The target is a bacterial T9SS type A sorting domain-containing protein.

Target sequence: MENYNELPRNYALYDNYPNTFNPTTIIHYEIPKISNVTLTIYNMNGQVVERLVNQKQEPGFYSVNWDAGNVSTGVYFYRIEADGFQQVKKMLLIK

Starting nanobody, numbered sequentially along the chain: QVQLVESGGGLVQAGGSLRLSCAASGATISDFGMTWFRQAPGKEREFVAAVIVSTGRTTYLPSVKGRFTISRDNAKNTVYLQMSSLKPEDTAVYYCGGQDEDSLRSGGRYKYWGQGTQVTVSS

The predicted pose of the binder on its target:
Amino acid sequence: MENYNELPRNYALYDNYPNTFNPTTIIHYEIPKISNVTLTIYNMNGQVVERLVNQKQEPGFYSVNWDAGNVSTGVYFYRIEADGFQQVKKMLLIK
Amino acid sequence: QVQLVESGGGLVQAGGSLRLSCAASGATISDFGMTWFRQAPGKEREFVAAVIVSTGRTTYLPSVKGRFTISRDNAKNTVYLQMSSLKPEDTAVYYCGGQDEDSLRSGGRYKYWGQGTQVTVSS
């Protein structure tokens, strides 16, 4: 019997965990249909720090680790773009 | 074929404890990312806790941190979710999801899922 996996009904970007972290955190998101997905980390000045995802993805549930070992303590943002869906959330790195 | 089977769910009073198991077969999960999710009726599936099995690194949903502990037993090819201080809002079907080594390197897709185990917390 095939192992059924209920697919997401909606795009979603979730709060990262740990939200205050050192130096790694997990960012979880969901896609309901095949999409061109980018997931990008920005600093407080709006500069790109890292692109964690930049690819076409099948519908499903996704988790991506960010290791912030090479950047300084501070506030960072993560932004998903998935075709017409966009969302931004904030996280705090404390080394 | 990789199969994940959850067990250990049930009805428990608020403040109580349960231990969920996610037993894997068809592959050794020693290099997987293993994650517990939960889904309450009418709500989207929610991340609860994850472990990178090779390193033991764990990550928790803020609302369960300090109450839930994810762990692994490589000899049994199993991960656990020890839940304590349970609250009615923890009521959900709990699923384990697996990211194999390829997924961990490339986009983070959960390729493997169990069918879920029901946890009901009464007040």

The structures here are computed rather than measured, so read every effect on binding as a prediction.

Round 1 tried G108S in the binder's CDR3, and the calculation had no real preference. Serine kept glycine's backbone hydrogen bond to target S63. The pose shifted, adding contacts with target Y17, I26 and H28 while dropping hydrogen bonds from binder Q99 and G107. Those changes may have canceled out, and the starting design remained the current lead.

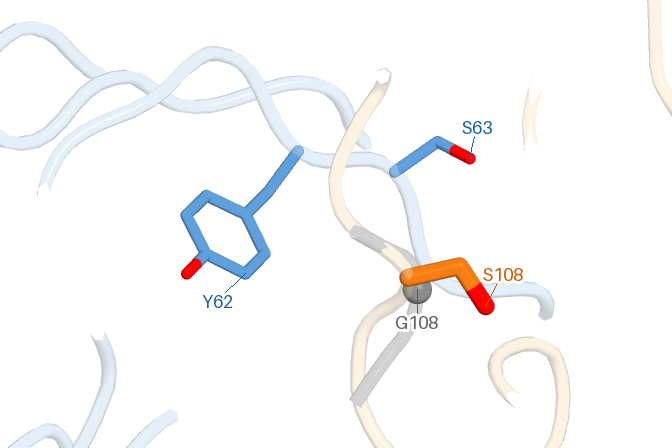
G108S beside target Y62 and S63, with the old side chain gray, the new one orange and target residues blue. Here and below, any dashes link polar atoms that lie close in one sampled model; the discussion ignores those that don't recur across predictions.

Round 2 paired T59K in CDR2 with G108L, which the calculation strongly disfavored. T59 had rested against target Y17 and I26, and G108 had bonded to the S63 backbone. The variant had no reliable pose, so charge at the first site and bulk at the second were only possible explanations.

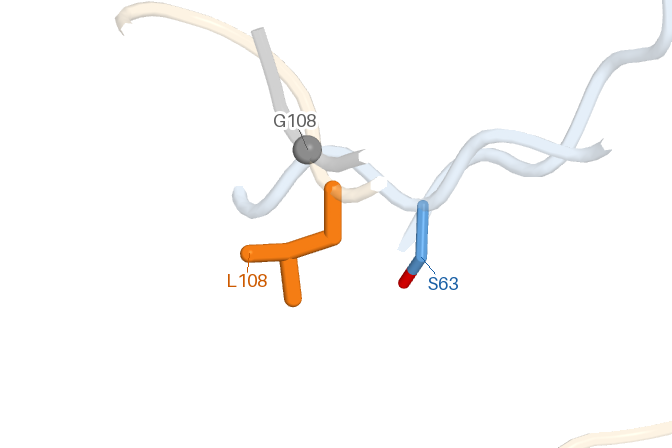
G108L next to target S63.

Round 3's replacement, G33L in CDR1, was favored and became the current lead. Glycine had made no consistent contact, and leucine only grazed target I26 and S63. More happened in the binder's CDR3: L104 packed against target S63 and formed a backbone hydrogen bond with N65, and R109 met G60, although Q99 lost its bond to S63. The benefit may have been indirect, through how that loop sat.

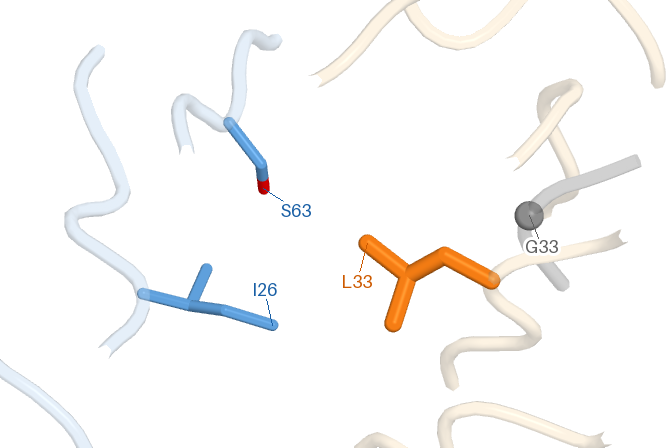
G33L with target I26 and S63.

In round 4, S106P/R109H was heavily disfavored by the calculation. Binder S106 had made a backbone hydrogen bond to target Q55, while R109 had formed a salt bridge with E58 and lain against G60 and Y62. Proline lacks a backbone NH, and histidine is shorter than arginine and mostly neutral. Either could have mattered, but no dependable pose emerged.

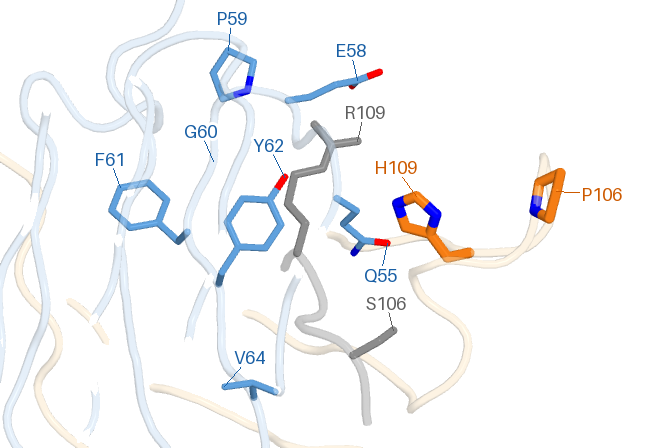
S106P/R109H laid onto the earlier design's pose, near target Q55, E58, G60 and Y62.

The calculation disfavored L104R/Y110F in round 5. Binder L104 had packed on target S63, and Y110 had covered F61, Y62 and S63, hydrogen bonding to S63 and the F61 backbone. The pair put a charge at a packing position and removed tyrosine's hydroxyl, but the pose was too uncertain to show what either did.

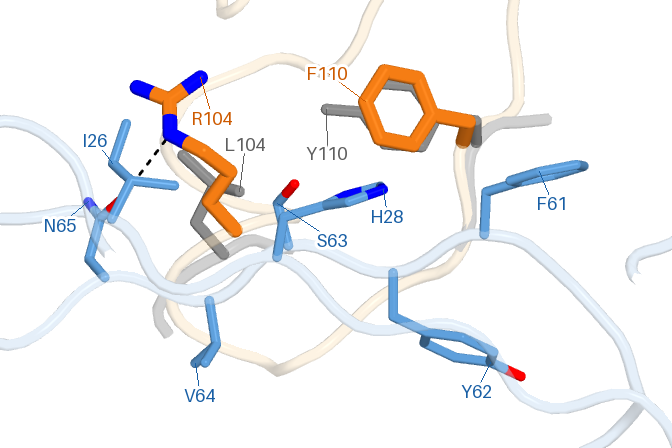
L104R/Y110F with target F61 through N65, I26 and H28.

Round 6 brought I52Y/Q99L, a pair the calculation favored. In CDR2, I52 had only brushed target I26, whereas tyrosine packed on T24 and I26 and hydrogen bonded to N65. In CDR3, leucine lay against target S63, which glutamine had scarcely reached, and binder L33 also settled onto I26. Fuller coverage of these strands plausibly helped, and both replacements entered the current lead.

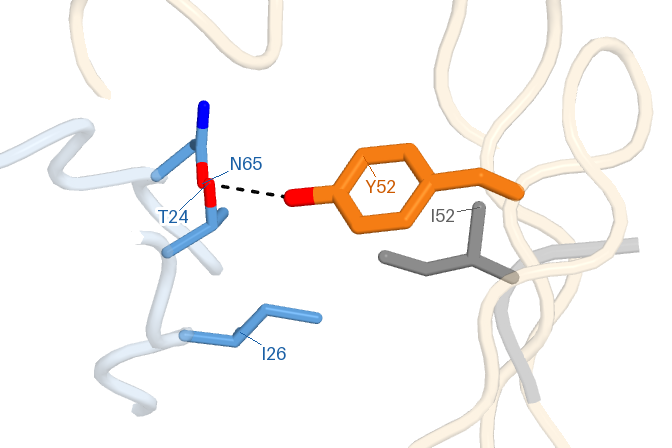
I52Y with target T24, I26 and N65.

R105K/G108I, in round 7, was disfavored by a wide margin. Lysine, like arginine, only skimmed target L52 and V64, and isoleucine kept the backbone bond to S63. The visible loss was at binder L104, which stopped packing on target V64 and N65. A branched residue in place of flexible glycine may have distorted the loop, though neither replacement was tested alone.

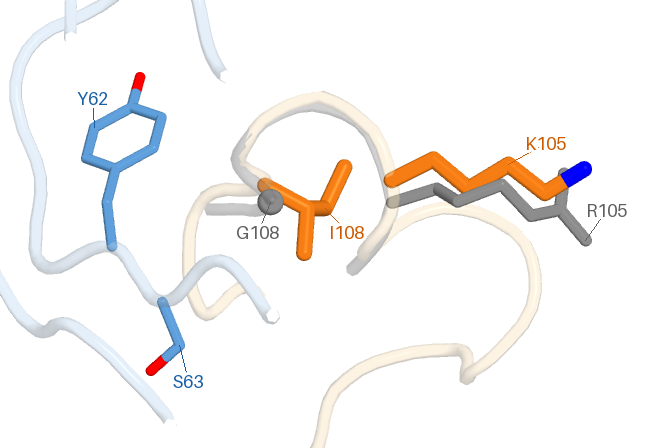
R105K/G108I in a view showing target Y62 and S63.

Round 8 tested R57G/L104F, and the calculation disfavored it. Glycine gave up binder R57's faint contact with target P23 and T24. Phenylalanine still packed on V64 and N65, but lost leucine's contact with S63 and its backbone bond to N65. The ring may have fitted that strand poorly, and new framework contacts with target F61 and R9 did not make up the difference.

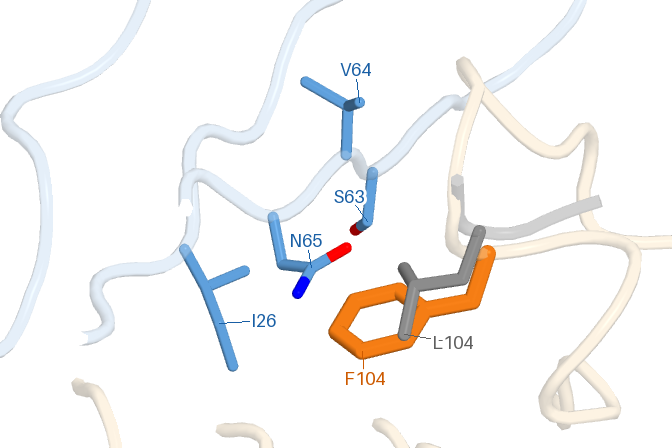
L104F with target I26, S63, V64 and N65.

In round 9, T59P/Y110W was disfavored. Tryptophan reproduced binder Y110's contacts with target F61, Y62 and S63, while proline lost threonine's packing on Y17 and P18. Binder L33 and L99 also eased off I26 and S63. Proline looked the likelier cause, although the larger ring could have disturbed its neighbors.

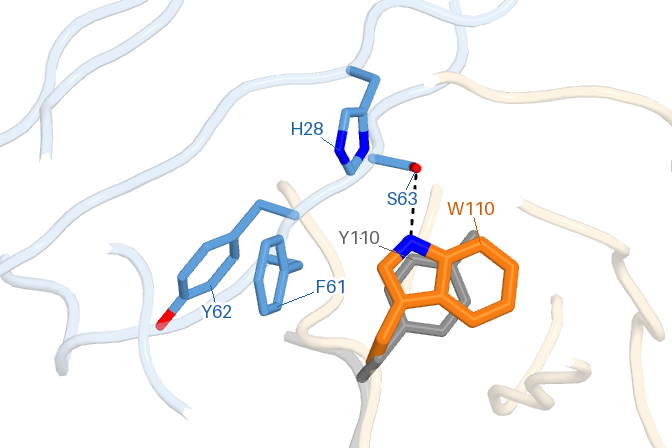
Y110W with target H28, F61, Y62 and S63.

Round 10 combined Y52I with R57Q and was strongly favored by the calculation. The restored isoleucine packed on target I26, giving up tyrosine's contacts with T24 and N65, and glutamine touched the target as lightly as arginine had. Elsewhere, binder F37 met target F61, T59 met I26 and Y60 met Y17, while L99 and L104 lost some packing. Smaller CDR2 side chains may have let this face seat better. Both replacements were carried into the current lead.

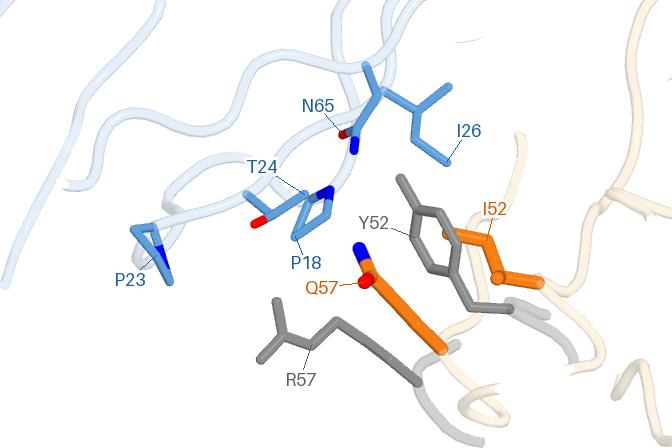
Y52I/R57Q with target P18, P23, T24, I26 and N65.

For round 11 the pair was I52F/Y110F, and it was sharply disfavored. F52 lost isoleucine's hold on target I26. F110 kept the backbone bond to F61 and reached H28, but no longer packed on or bonded to S63, consistent with the missing hydroxyl. Binder T59 also left I26, and Y60 and K65 left Y17, so the cost may have been spread across both sites.

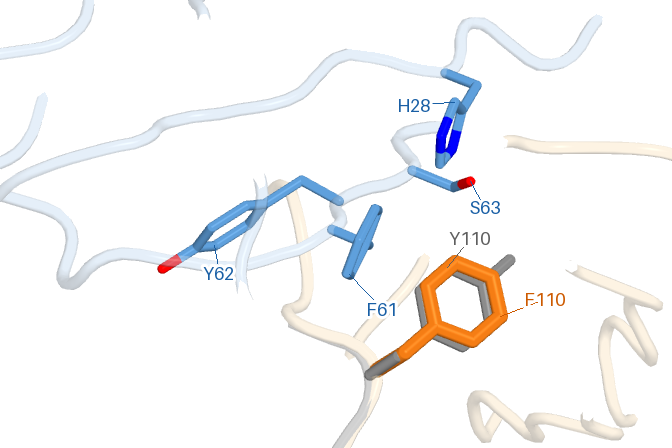
Y110F with target H28, F61, Y62 and S63.

Round 12 made the single replacement R109A, which the calculation strongly disfavored. Alanine still touched target Y62 but lost the salt bridge to E58 and the packing on G60. Farther away, binder F47, T59 and Y60 lost contacts with target H28, I26 and Y17. Arginine's reach and charge probably helped position the whole binder.

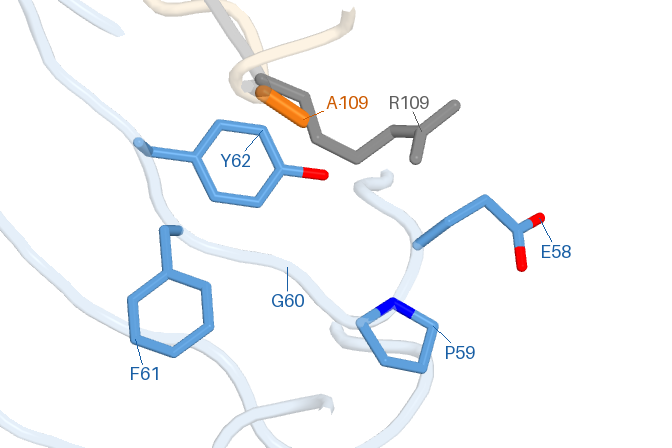
R109A with target E58 through Y62.

L99Y/R109N followed in round 13 and was heavily disfavored. Binder L99 had been only just in contact with target S63, and no trustworthy pose showed where tyrosine would go. Asparagine, short and neutral, could not replace R109's salt bridge to target E58. That fitted the alanine result, though tyrosine may have contributed.

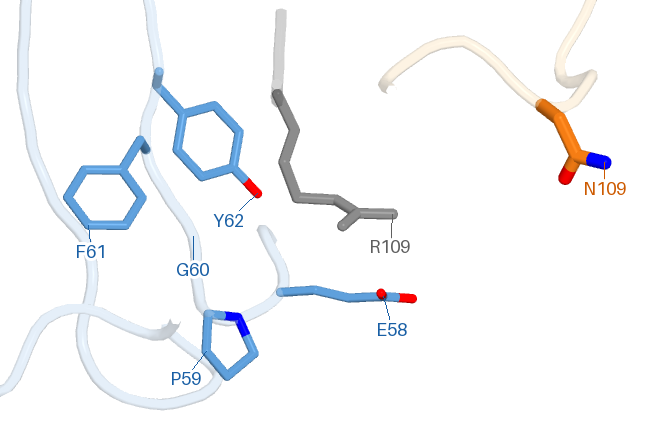
L99Y/R109N, shown at position 109 and laid onto the earlier design's pose, with target E58 through Y62.

The calculation strongly disfavored round 14's L99N/S106A. Asparagine turned leucine's slight contact with target S63 into a hydrogen bond, and alanine kept serine's backbone bond to Q55, so the local contacts did not explain the result. The losses were remote, with binder T59 leaving target I26, and Y60 and K65 leaving Y17.

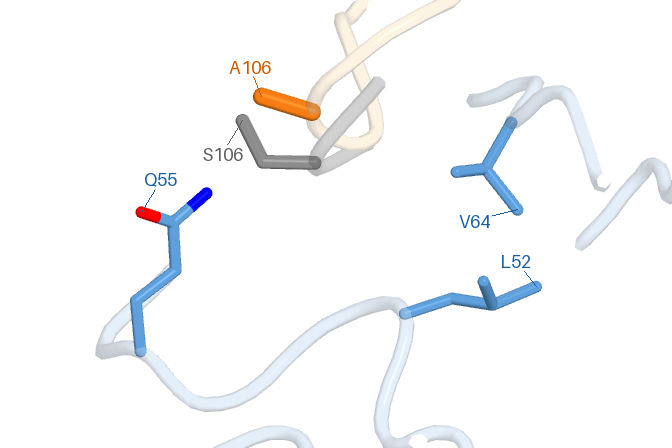
S106A with target L52, Q55 and V64.

In round 15, L104I/G107P was disfavored by a large margin. Isoleucine kept the backbone bond to target N65 but lost leucine's packing on S63 and V64. Proline touched V53 and V64 at the expense of glycine's backbone bond to target Q57, and binder S106 lost its bond to Q55. Binder R109 gained a salt bridge to target E2, but the loop's original fit seemed to matter more.

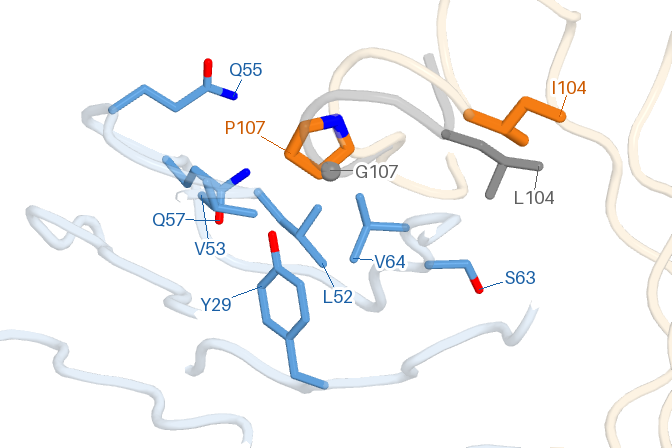
L104I/G107P with target V53, Q55, Q57, S63 and V64 among the surrounding residues.

Round 16 tried L33K/L99I, which the calculation strongly disfavored. Lysine packed on target I26 and hydrogen bonded to S63, both of which leucine had only grazed, while position 99 remained marginal. However, binder F37, I52 and Y60 lost their packing on target F61, I26 and Y17. A charge beside hydrophobic I26 may have been costly, though the pair could not establish that.

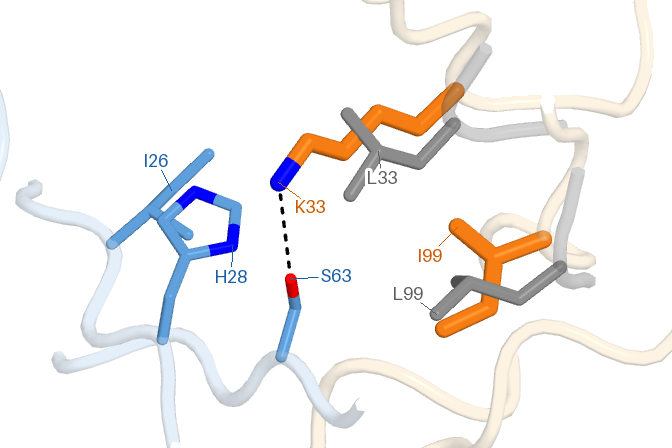
L33K/L99I with target I26, H28 and S63.

M34I/T59W was favored in round 17 and became the current lead. Position 34 in CDR1 made no consistent target contact before or after. Tryptophan kept threonine's packing on target Y17 and I26, extended it to Y14 and H28, and hydrogen bonded to the D15 backbone. Binder F47 also gained contacts with target E30 and F61. A broad ring with a hydrogen bond donor seemed well suited to this largely aromatic patch, although an internal effect of I34 remained possible.

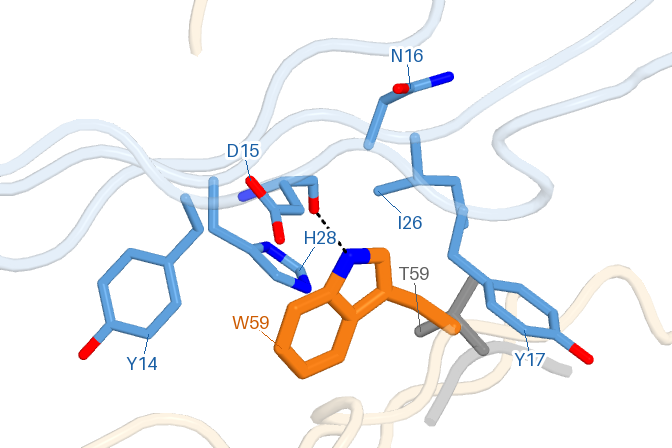
T59W with target Y14 through Y17, I26 and H28.

In round 18, the calculation heavily disfavored G108T/Y110F. Both binder positions had made backbone bonds to the target strand carrying F61 and S63, and the variant could not be placed with confidence. Branching at 108 and loss of the hydroxyl at 110 echoed earlier disfavored pairs, but their effects could not be separated.

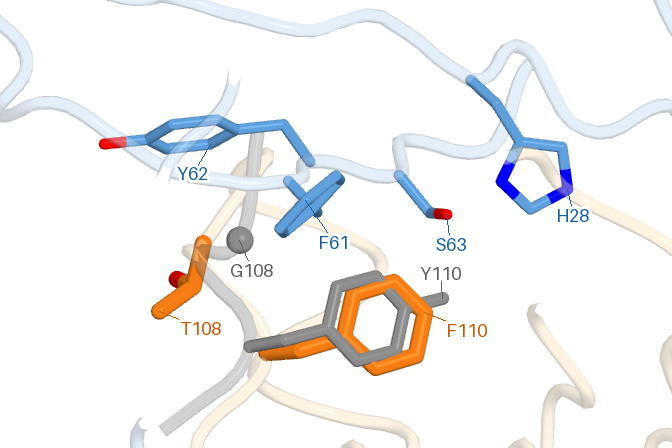
G108T/Y110F with target H28, F61, Y62 and S63.

Round 19 tested Q57K/R109I, and it was disfavored. In the current lead, binder Q57 packed on target T24 and I26 and hydrogen bonded to T24 and N65. Lysine retained only the T24 bond. Isoleucine matched R109's packing on G60 and Y62, and the E58 salt bridge was already absent from this lead. Binder Q39 and E44 also lost contacts with target E6 and R9. The contacts pointed more toward lysine, without clearing isoleucine.

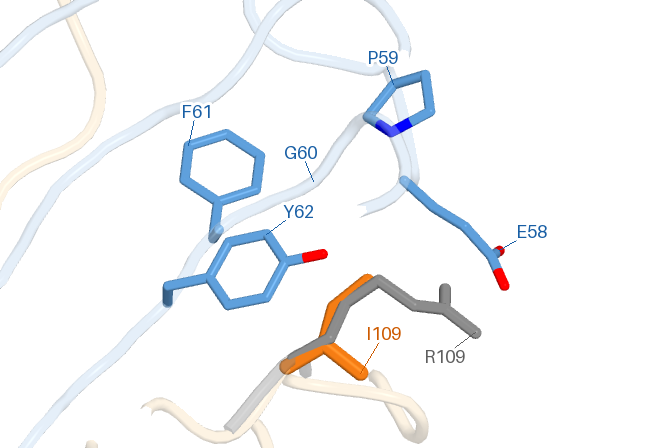
R109I with target E58 through Y62.

The best design overall was the round 17 lead, G33L/M34I/R57Q/T59W/Q99L relative to the start. The calculation strongly favored it over the starting nanobody and modeled its interface with confidence.

Final sequence: QVQLVESGGGLVQAGGSLRLSCAASGATISDFLITWFRQAPGKEREFVAAVIVSTGQTWYLPSVKGRFTISRDNAKNTVYLQMSSLKPEDTAVYYCGGLDEDSLRSGGRYKYWGQGTQVTVSS

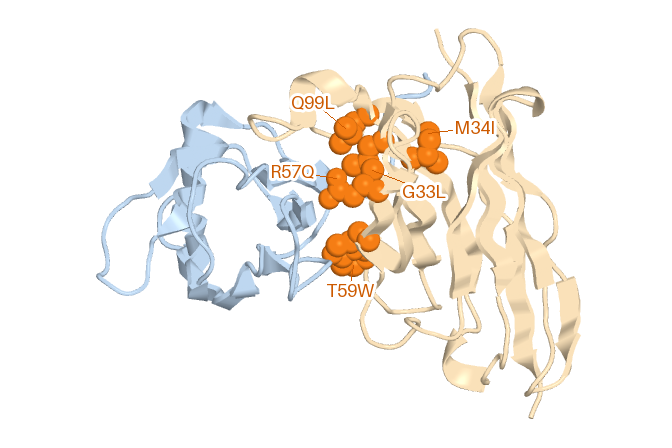
The final complex, with the target pale blue, the binder pale orange and side chains that differ from the start as orange spheres.

For this target, the predictions favored a CDR3 running along the F61 to N65 strand, held by backbone bonds from binder L104, G108 and Y110, with S106 and G107 bonding to target Q55 and Q57. That meant leucine at 104, glycine at 107, glycine or serine at 108, arginine at 109 and tyrosine at 110. The case for arginine was the most direct, even though its salt bridge did not appear in every model.

On the neighboring surface, they favored tryptophan at binder 59 across target Y14, Y17, I26 and H28, a compact isoleucine at 52 against I26, and neutral glutamine at 57 bonding to T24 and N65. Leucine was preferred at 33 and 99 despite little direct contact. Binder framework residues F37, R45, F47 and W113 surrounded target F61, while Y60 and K65 lay against Y17.

The calculation disfavored shortening binder R109, as well as variants with proline at 59, 106 or 107, branched residues at 108, phenylalanine at 110, or lysine at 33, 57 or 59. Apart from R109A, those warnings came from paired replacements and are less certain. A new local contact often went with a worse prediction when packing on target Y17 and I26, or the fit of CDR3, was lost elsewhere.